# Interface swaps in an antibody Fv modelled against YhcZ

The starting design was an antibody Fv positioned against the LuxR-type helix-turn-helix domain of YhcZ, an uncharacterized transcriptional regulatory protein from Bacillus subtilis. All structures and changes in binding were computed, not measured in the laboratory.

Target: EKEKYYQLTRREKDVLTEIANGKSNKEIAAALFISEKTVKTHVSNLLAKLEVADRTQAALFAVKYN

Starting design: VH: QVQLVQSGAEVKKPGSSVKVSCKASGGTFDRSEISWVRQAPGQGLEYLGYIITRSGLTRYNQKFKGRVTITADKSTSTAYMELSSLRSEDTAVYYCARAILKIDLQTAMAYWGQGTMVTVSS VL: DVVMTQSPLSLPVTLGQPASISCRSSQSLLDPFGNNWLYWFQQRPGQSPRRLIYKASNRSSGVPDRFSGSGSGTDFTLKISRVEAEDVGVYYCMQDLMEPFTFGQGTKLEIK

A model of the two together, with the target as the first chain:
Amino acid sequence: EKEKYYQLTRREKDVLTEIANGKSNKEIAAALFISEKTVKTHVSNLLAKLEVADRTQAALFAVKYN
Amino acid sequence: QVQLVQSGAEVKKPGSSVKVSCKASGGTFDRSEISWVRQAPGQGLEYLGYIITRSGLTRYNQKFKGRVTITADKSTSTAYMELSSLRSEDTAVYYCARAILKIDLQTAMAYWGQGTMVTVSS
Amino acid sequence: DVVMTQSPLSLPVTLGQPASISCRSSQSLLDPFGNNWLYWFQQRPGQSPRRLIYKASNRSSGVPDRFSGSGSGTDFTLKISRVEAEDVGVYYCMQDLMEPFTFGQGTKLEIK
């Protein structure tokens, strides 16, 4: 489980942190100075790497293992 | 134009803490990624962590787990790095480095401060 | 941690001649968007580091065009087409794809 977290890029980890803080994709884009399209791509990639189904599961992962 | 001015040299005893400041001018401080990097005498460069000034998001090199705290004060355009539980091997020049963020053009360490020598000895 | 390995570690060069520095990473620095998250920095004697190259091949503002970066994945090169006296210093590669950011050991360029 922790091994999956360490496979995230630093940008994927930044997005995951903001997901855990309850931010929407639009809010993450503003906070990290990236486009909403880029946020969506990072979300898709981190969900795949963490092997979780959705943002809610990713947020739980971040709280548990971050 | 873009300039980072760091606080002056420090001599510290083992077990104490040091807090280094990095005042930014030029560009919008709220659009910054500020990284901290150190260099022990005669050695290479070692990354400590960064802060994204708009959100306050920080990330730390796990090697320094619990000893490094990075903060920013938007009102003074100043970033800080605090290193606690100092050891002699923490003797180094500490640099701040800044990237000014543009949408989807995020790079690192475009501009560097002059460095702050921190000497840890008894 | 991603290990960054530079070669050579010491590089004596005759003024006006080309110089080349290699950097290899222990894992690919290529992201799904096609970017290589590899940087080159120059540190002149007694000075702070200065960024020369970002994303493997892009020169930073104010960097002379005699400096060029190339490579992809795990194998990267910094070239100086004609070495000048002001180029003396230590050159570092760095990656910021993965935490922690990691630097190569440095290559000391000297005029012989």
């Amino acid at each position: 489980e922790k091994e999956k977290y360490y496979q995230l890029t630093r940008r994927e980890k930044d997005v995951l942190t903001e997901i855990a803080n309850g931010k929407s994709n639009k809010e993450i884009a503003a906070a990290l100075f990236i486009s909403e399209k880029t946020v969506k791509t990072h979300v898709s990639n981190l969900l795949a790497k963490l092997e979780v189904a959705d943002r809610t599961q990713a947020a739980l992962f971040a709280v548990k293992y971050n | 134009q873009v300039q980072l001015v760091q606080s002056g040299a420090e001599v510290k005893k083992p077990g104490s803490s040091v807090k280094v400041s990095c005042k930014a001018s030029g560009g919008t401080f709220d659009r910054s990624e500020i990284s901290w990097v150190r260099q022990a005498p005669g050695q290479g460069l070692e990354y400590l962590g960064y802060i994204i000034t708009r959100s306050g998001l920080t990330r730390y090199n796990q090697k320094f787990k619990g000893r490094v705290t990075i903060t920013a004060d938007k009102s003074t355009s100043t970033a800080y790095m605090e290193l606690s539980s100092l050891r002699s091997e923490d003797t180094a020049v500490y640099y701040c480095a800044r990237a000014i963020l543009k949408i989807d053009l995020q790079t690192a360490m475009a501009y560097w401060g002059q460095g702050t020598m921190v000497t840890v000895s008894s | 941690d991603v290990v960054m390995t530079q070669s050579p570690l010491s590089l004596p060069v005759t003024l006006g001649q080309p110089a080349s520095i290699s950097c290899r990473s222990s894992q690919s620095l290529l992201d799904p968007f096609g970017n290589n998250w590899l940087y080159w920095f120059q540190q002149r004697p007694g000075q702070s580091p200065r960024r020369l190259i970002y994303k493997a091949s892009n020169r930073s503002s104010g960097v002379p065009d005699r400096f060029s970066g190339s490579g992809s994945g795990t194998d990267f090169t910094l070239k100086i087409s004609r070495v000048e006296a002001e180029d003396v210093g230590v050159y570092y590669c760095m990656q910021d794809l993965m935490e922690p950011f990691t630097f190569g050991q440095g290559t000391k360029l000297e005029i012989k």

Binder residues carry the prefix HC (heavy chain) or LC (light chain), and unprefixed residues belong to the target. Numbering is sequential along each chain.

In the starting complex, target R10 formed salt bridges with HC E33 and LC D96 and lay against HC Y50 and LC F101. CDR-L3 followed Q7 through R10, while CDR-H2 covered the helical face bearing K13, D14, T17 and E18. All three heavy-chain CDRs converged on target F33, with CDR-H3 continuing along I34 and S35. LC F33 rested on T38, T41 and H42.

Each mutant was made from, and compared with, the best design so far, termed the working design.

## HC Q106->M

In the HC Q106->M mutant, predicted recognition of the target was intact. This CDR-H3 glutamine had hydrogen-bonded to the L32 backbone, whereas methionine only grazed R11 and L32. The bond appeared dispensable, but the swap was not retained.

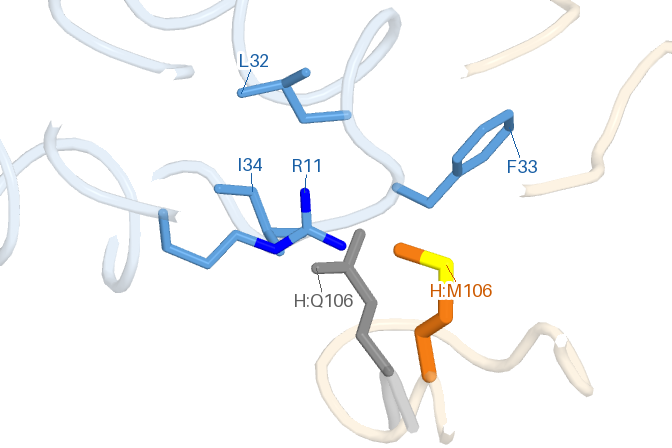
HC Q106->M near R11, L32, F33 and I34, with the old side chain gray, the new one orange and target residues blue. In every panel, a dashed line is a polar contact in that particular model; the description keeps to bonds found in a majority of the models.

## HC A99->S

Against the working design, HC A99->S was predicted to give a probably poorer binder. Neither residue made steady target contact from this CDR-H3 position. However, HC L101 and HC I103 lost their packing against F33, and HC E33 approached the like-charged D14, suggesting an indirect effect on loop shape. Alanine was kept.

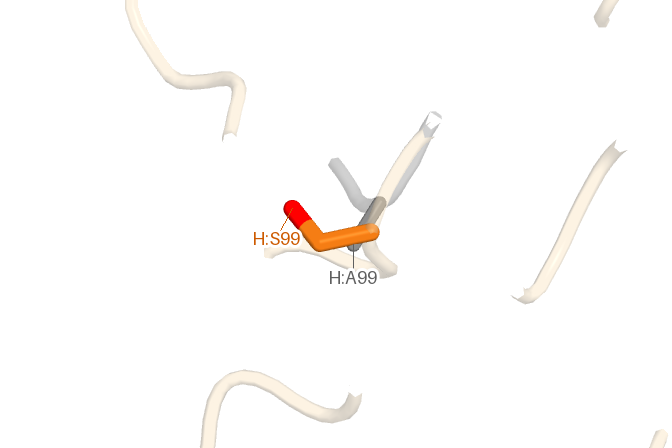
HC A99->S, with no target residue close enough to be drawn.

## HC K102->R and LC P32->V

Predicted binding strength with HC K102->R and LC P32->V seemed slightly higher than for the working design. The CDR-H3 arginine brushed F33 as lysine had. In CDR-L1, proline had lightly touched N45, and valine lightly touched both T41 and N45. These marginal contacts did not explain the gain, and neither swap could be credited alone. Both were carried forward.

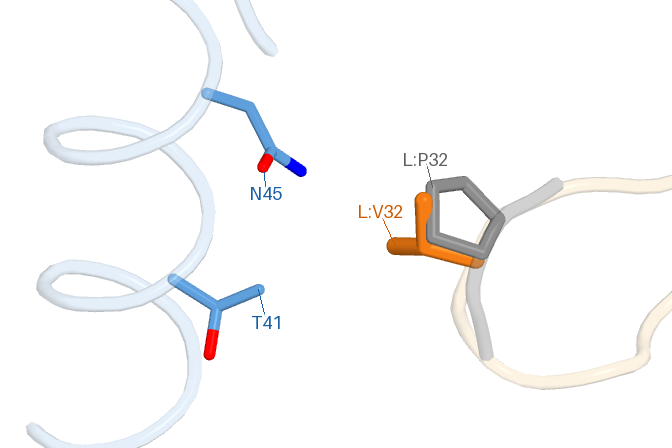
LC P32->V beside T41 and N45.

## HC R102->W

With HC R102->W, modelled recognition was preserved. Tryptophan, like arginine, scarcely reached F33, so neither charge nor bulk seemed important here. Elsewhere, R11 exchanged its salt bridge with HC E33 for one with LC D96. Arginine stayed.

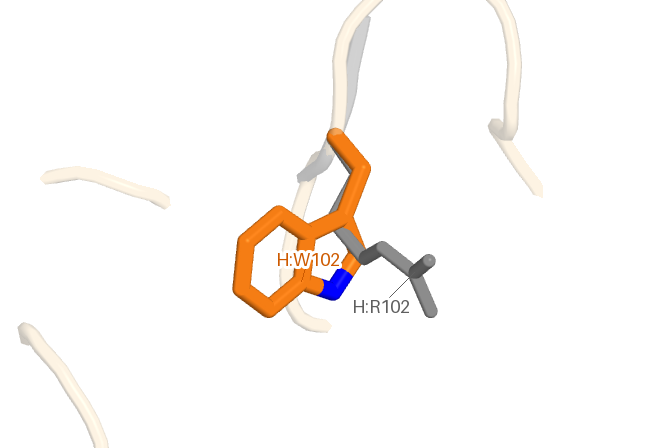
HC R102->W, with no target residue in drawing range.

## HC I103->V and LC E99->Y

Together, HC I103->V and LC E99->Y were predicted to leave binding unchanged. In CDR-H3, valine preserved isoleucine's packing against F33, I34 and S35 despite its smaller size. In CDR-L3, glutamate had lain against R10, while tyrosine only skimmed R10 and K13. Neither swap was adopted.

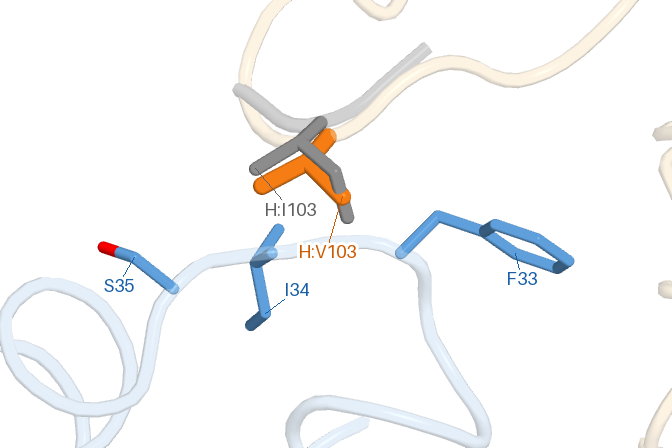
HC I103->V alongside F33, I34 and S35.

## HC Q106->D

Computed binding strength for HC Q106->D was far lower than for the working design. There, glutamine hydrogen-bonded to R11 and the backbones of L32 and F33. Aspartate kept packing against R11 and made a backbone hydrogen bond to R10, but the pose shifted, and HC L101 and HC I103 came away from F33. A short, charged side chain apparently suited this site poorly despite the nearby arginines. The swap was discarded.

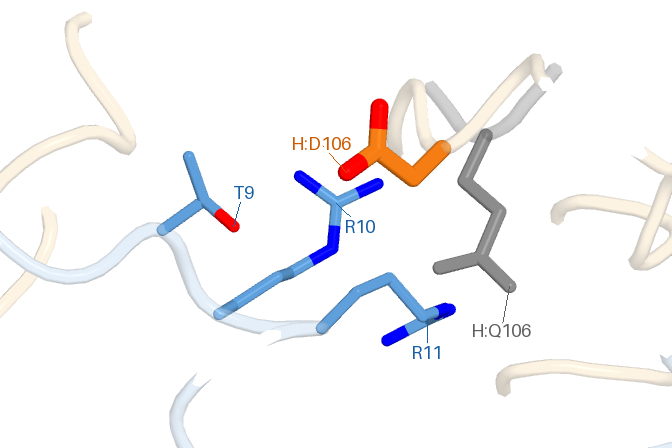
HC Q106->D with T9, R10 and R11, the old binder superimposed on the new pose.

## HC R54->V

In the HC R54->V mutant, predicted recognition was poorer. The CDR-H2 arginine had rested on F33, whereas valine made only glancing contact with A30 and A31. HC L57 also lost its packing against T17 and E18. Valine may have been too short to reach the aromatic ring, and arginine was kept.

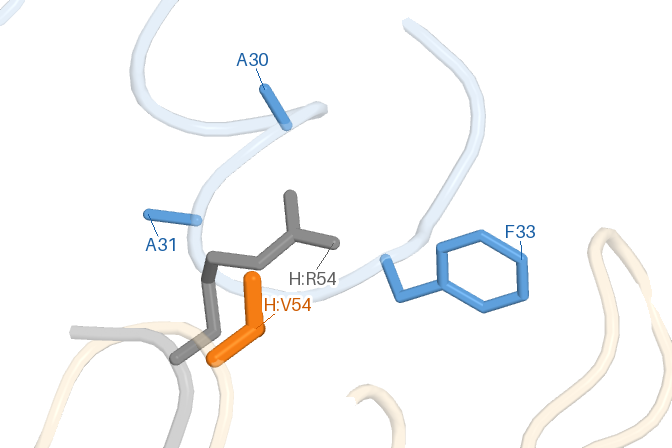
HC R54->V near A30, A31 and F33.

## HC Q106->L

Relative to the working design, HC Q106->L was predicted to yield an equivalent binder. Leucine gave up the hydrogen bonds to R11, L32 and F33 and lay against R10 and R11. Nonpolar contact along the arginine side chains plausibly compensated. The working design was unchanged.

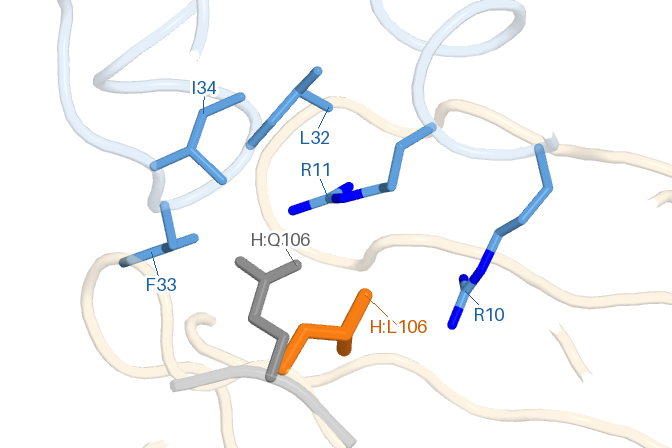
HC Q106->L among R10, R11, L32, F33 and I34.

## LC F101->L

Modelled binding strength for LC F101->L seemed lower than for the working design. The CDR-L3 phenylalanine had packed against R10, which leucine hardly reached, and the backbone hydrogen bond from LC D96 to R10 also disappeared. A broad aromatic face probably helped seat the arginine among its acidic partners. Phenylalanine was retained.

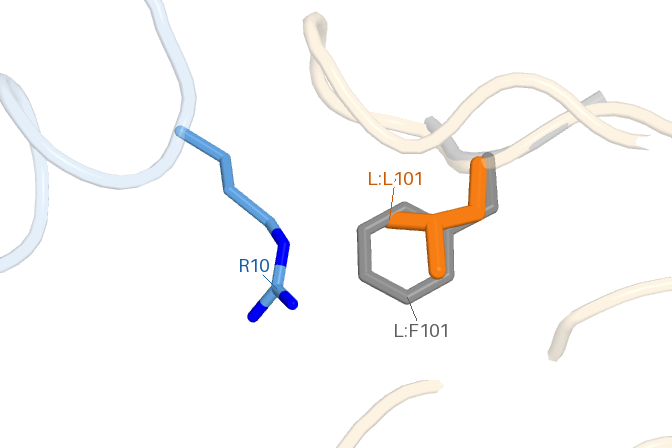
LC F101->L next to R10.

## HC D30->S

In the HC D30->S mutant, computed recognition held steady. Both residues only brushed F33 from CDR-H1, consistent with a peripheral position where the charge contributed little. The swap was not carried forward.

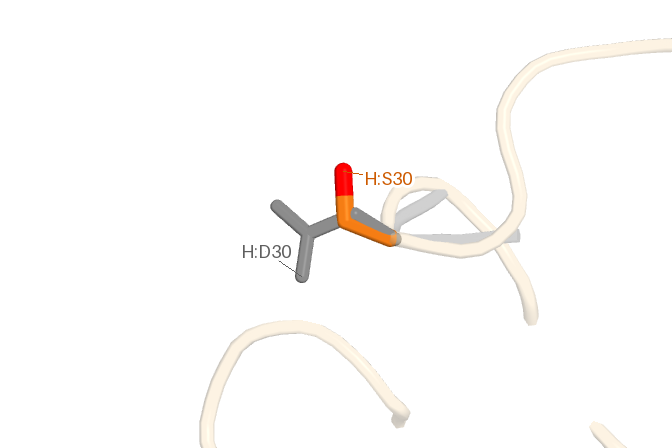
HC D30->S, with no target residue near enough to show.

## HC R31->K and HC R54->Y

The combination of HC R31->K and HC R54->Y was predicted to bind about as well as the working design. Both arginines had packed against F33, as did their replacements, and tyrosine also reached A31. This suggested that covering the ring mattered more than having arginine there. Neither swap was kept.

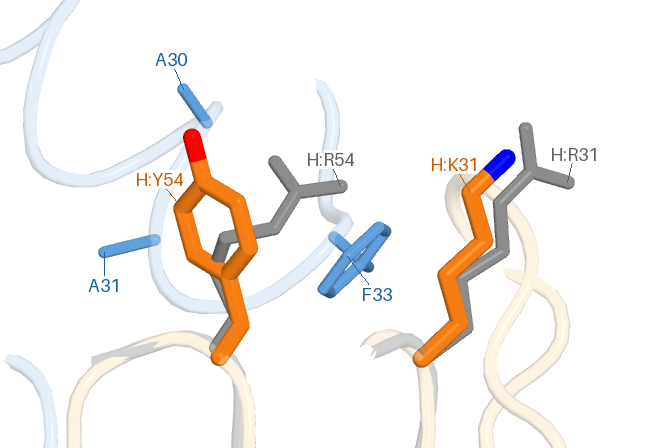
HC R54->Y and HC R31->K with A30, A31 and F33.

## HC I103->W and HC A108->D

Predicted binding strength with HC I103->W and HC A108->D fell far below that of the working design. Isoleucine had lain along F33, I34 and S35, but tryptophan merely grazed F33. Aspartate formed a salt bridge with R10, which alanine had scarcely touched, while HC Y50 lost its packing against R10 and D14. Excess bulk, another acid near R10, or both could have been responsible. The pair was discarded.

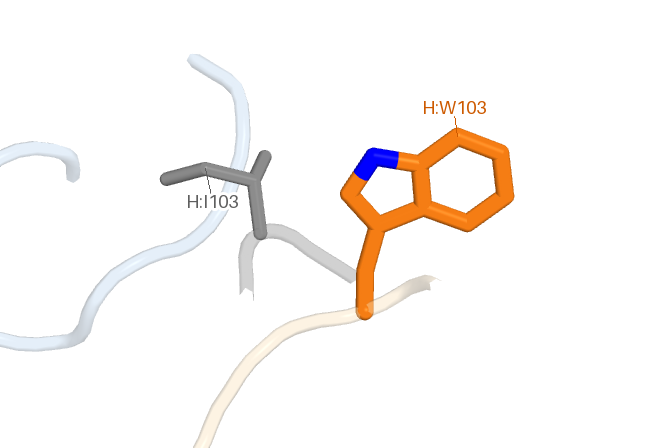
HC I103->W, with the old binder overlaid on the new pose and no target residue close enough to be drawn.

## HC I103->A

With HC I103->A, predicted recognition was intact. Alanine lost the packing against F33 and S35 but still touched I34 and formed a main-chain hydrogen bond with the F33 backbone. Although HC D104 lost hydrogen bonds to the same loop, a large side chain appeared unnecessary at HC 103. Isoleucine remained.

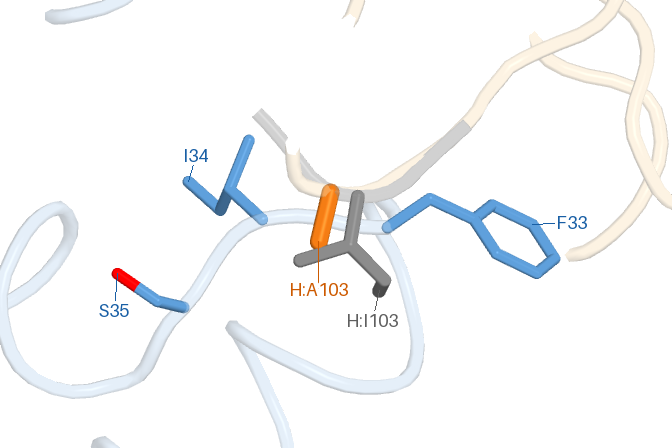
HC I103->A beside F33, I34 and S35.

## HC R31->F

Against the working design, HC R31->F was predicted to leave binding much the same. Phenylalanine lay against F33 as arginine had, so pairing aromatic rings seemed to offer no advantage over a long basic side chain. The swap was not adopted.

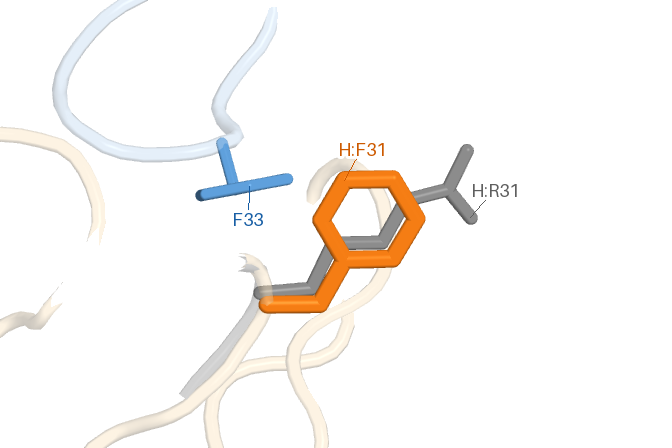
HC R31->F against target F33.

## LC E99->T

Computed binding strength for LC E99->T seemed higher than for the working design. Threonine preserved glutamate's packing against R10 and added a hydrogen bond to K13. Its compact, hydroxyl-bearing side chain probably fitted here better than the longer glutamate or the tyrosine tried earlier, even though glutamate offered the complementary charge. The swap entered the working design.

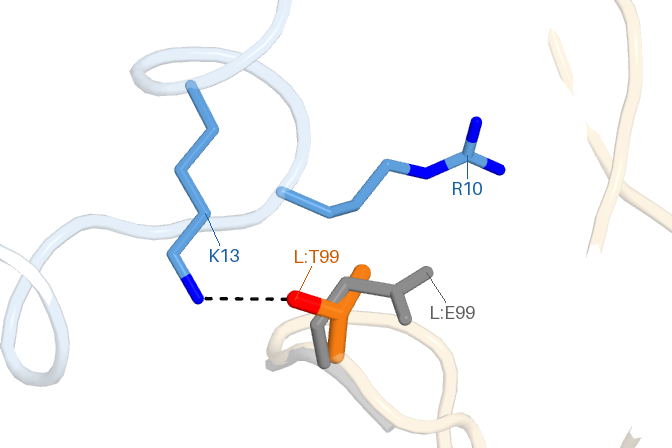
LC E99->T with R10 and K13.

## HC R54->L and HC Q106->M

In the mutant carrying HC R54->L and HC Q106->M, modelled recognition was maintained. Leucine kept arginine's contact with F33, as valine had not. Methionine replaced glutamine's hydrogen bonds to the L32 and F33 backbones with packing against F33 and a backbone hydrogen bond to R11. These may have offset the loss of HC I103 packing along the target loop. Neither swap was retained.

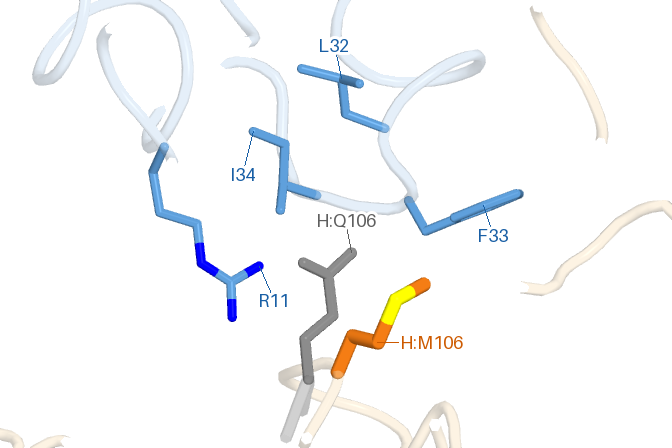
HC Q106->M near R11, L32, F33 and I34.

## HC I52->Y

Compared with the working design, HC I52->Y was predicted to make a better binder. The CDR-H2 isoleucine had only skimmed D14, A31 and L32. Tyrosine packed against D14 and L32 and hydrogen-bonded to R11 and D14, while HC Y50 gained a hydrogen bond to R10. The ring likely filled a loosely packed space and brought its hydroxyl to charged partners. The swap was carried forward.

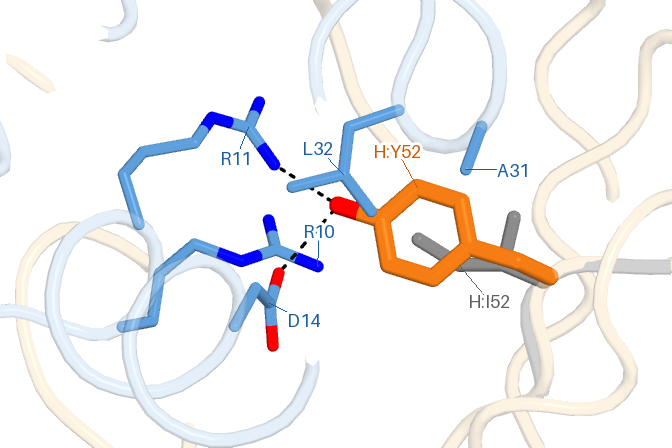
HC I52->Y among R10, R11, D14, A31 and L32.

## LC F33->Q

Expected binding strength for LC F33->Q seemed level with that of the working design. The CDR-L1 phenylalanine had covered T38, T41 and H42, whereas glutamine just reached T38. Either this patch contributed little, or new heavy-chain hydrogen bonds, such as that from HC S55 to E18, compensated. Phenylalanine was kept.

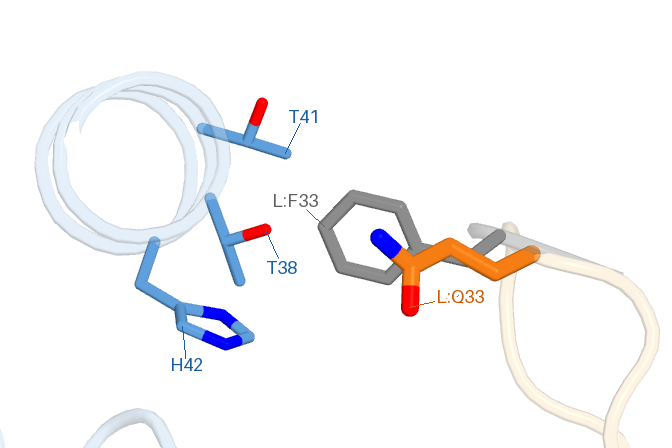
LC F33->Q near T38, T41 and H42.

## The design with HC I52->Y, HC K102->R, LC P32->V and LC E99->T

The best design overall carried these four swaps. It was predicted to bind far better than the starting design, and its interface was modelled with confidence.

Final design: VH: QVQLVQSGAEVKKPGSSVKVSCKASGGTFDRSEISWVRQAPGQGLEYLGYIYTRSGLTRYNQKFKGRVTITADKSTSTAYMELSSLRSEDTAVYYCARAILRIDLQTAMAYWGQGTMVTVSS VL: DVVMTQSPLSLPVTLGQPASISCRSSQSLLDVFGNNWLYWFQQRPGQSPRRLIYKASNRSSGVPDRFSGSGSGTDFTLKISRVEAEDVGVYYCMQDLMTPFTFGQGTKLEIK

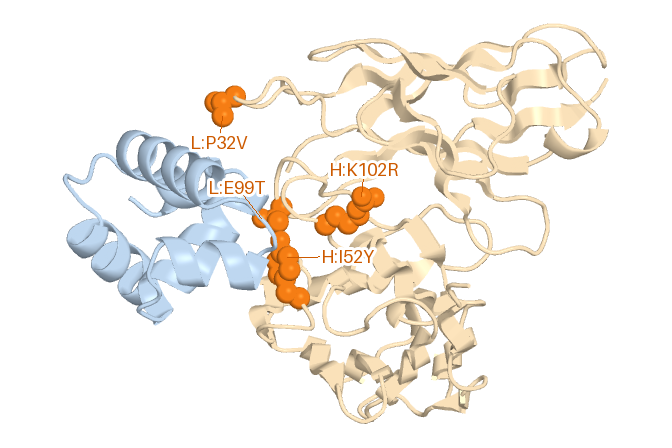
The whole final complex, with the target pale blue, the binder pale orange and side chains differing from the start as orange spheres.

## What the predictions favored

Around target R10, the predictions favored acidic partners combined with aromatic packing. HC E33 and LC D96 supplied the salt bridges, and HC Y50 and LC F101 the rings. Of these, only LC F101 was varied, and phenylalanine was preferred to leucine. HC L57, HC R59, HC D104, LC L97 and LC M98 also carried the modelled interface but were never swapped.

The clearest predicted gains came from neutral, hydroxyl-bearing side chains that both packed and hydrogen-bonded against the charged helix: tyrosine at HC 52 for R11 and D14, and threonine at LC 99 for R10 and K13.

Around target F33, reach seemed to matter more than identity. HC 54 accepted arginine and, in paired swaps, tyrosine or leucine, while HC 31 accepted long basic or aromatic residues. HC 106 suited neutral glutamine, methionine or leucine, and HC 103 tolerated aliphatic residues as small as alanine. HC 30, HC 102 and LC 33 appeared permissive.

The predictions argued against aspartate at HC 106, valine at HC 54, leucine at LC 101, tryptophan at HC 103 combined with aspartate at HC 108, and probably serine at HC 99. Overall, they favored close-fitting polar contacts over additional negative charge beside the target's arginines.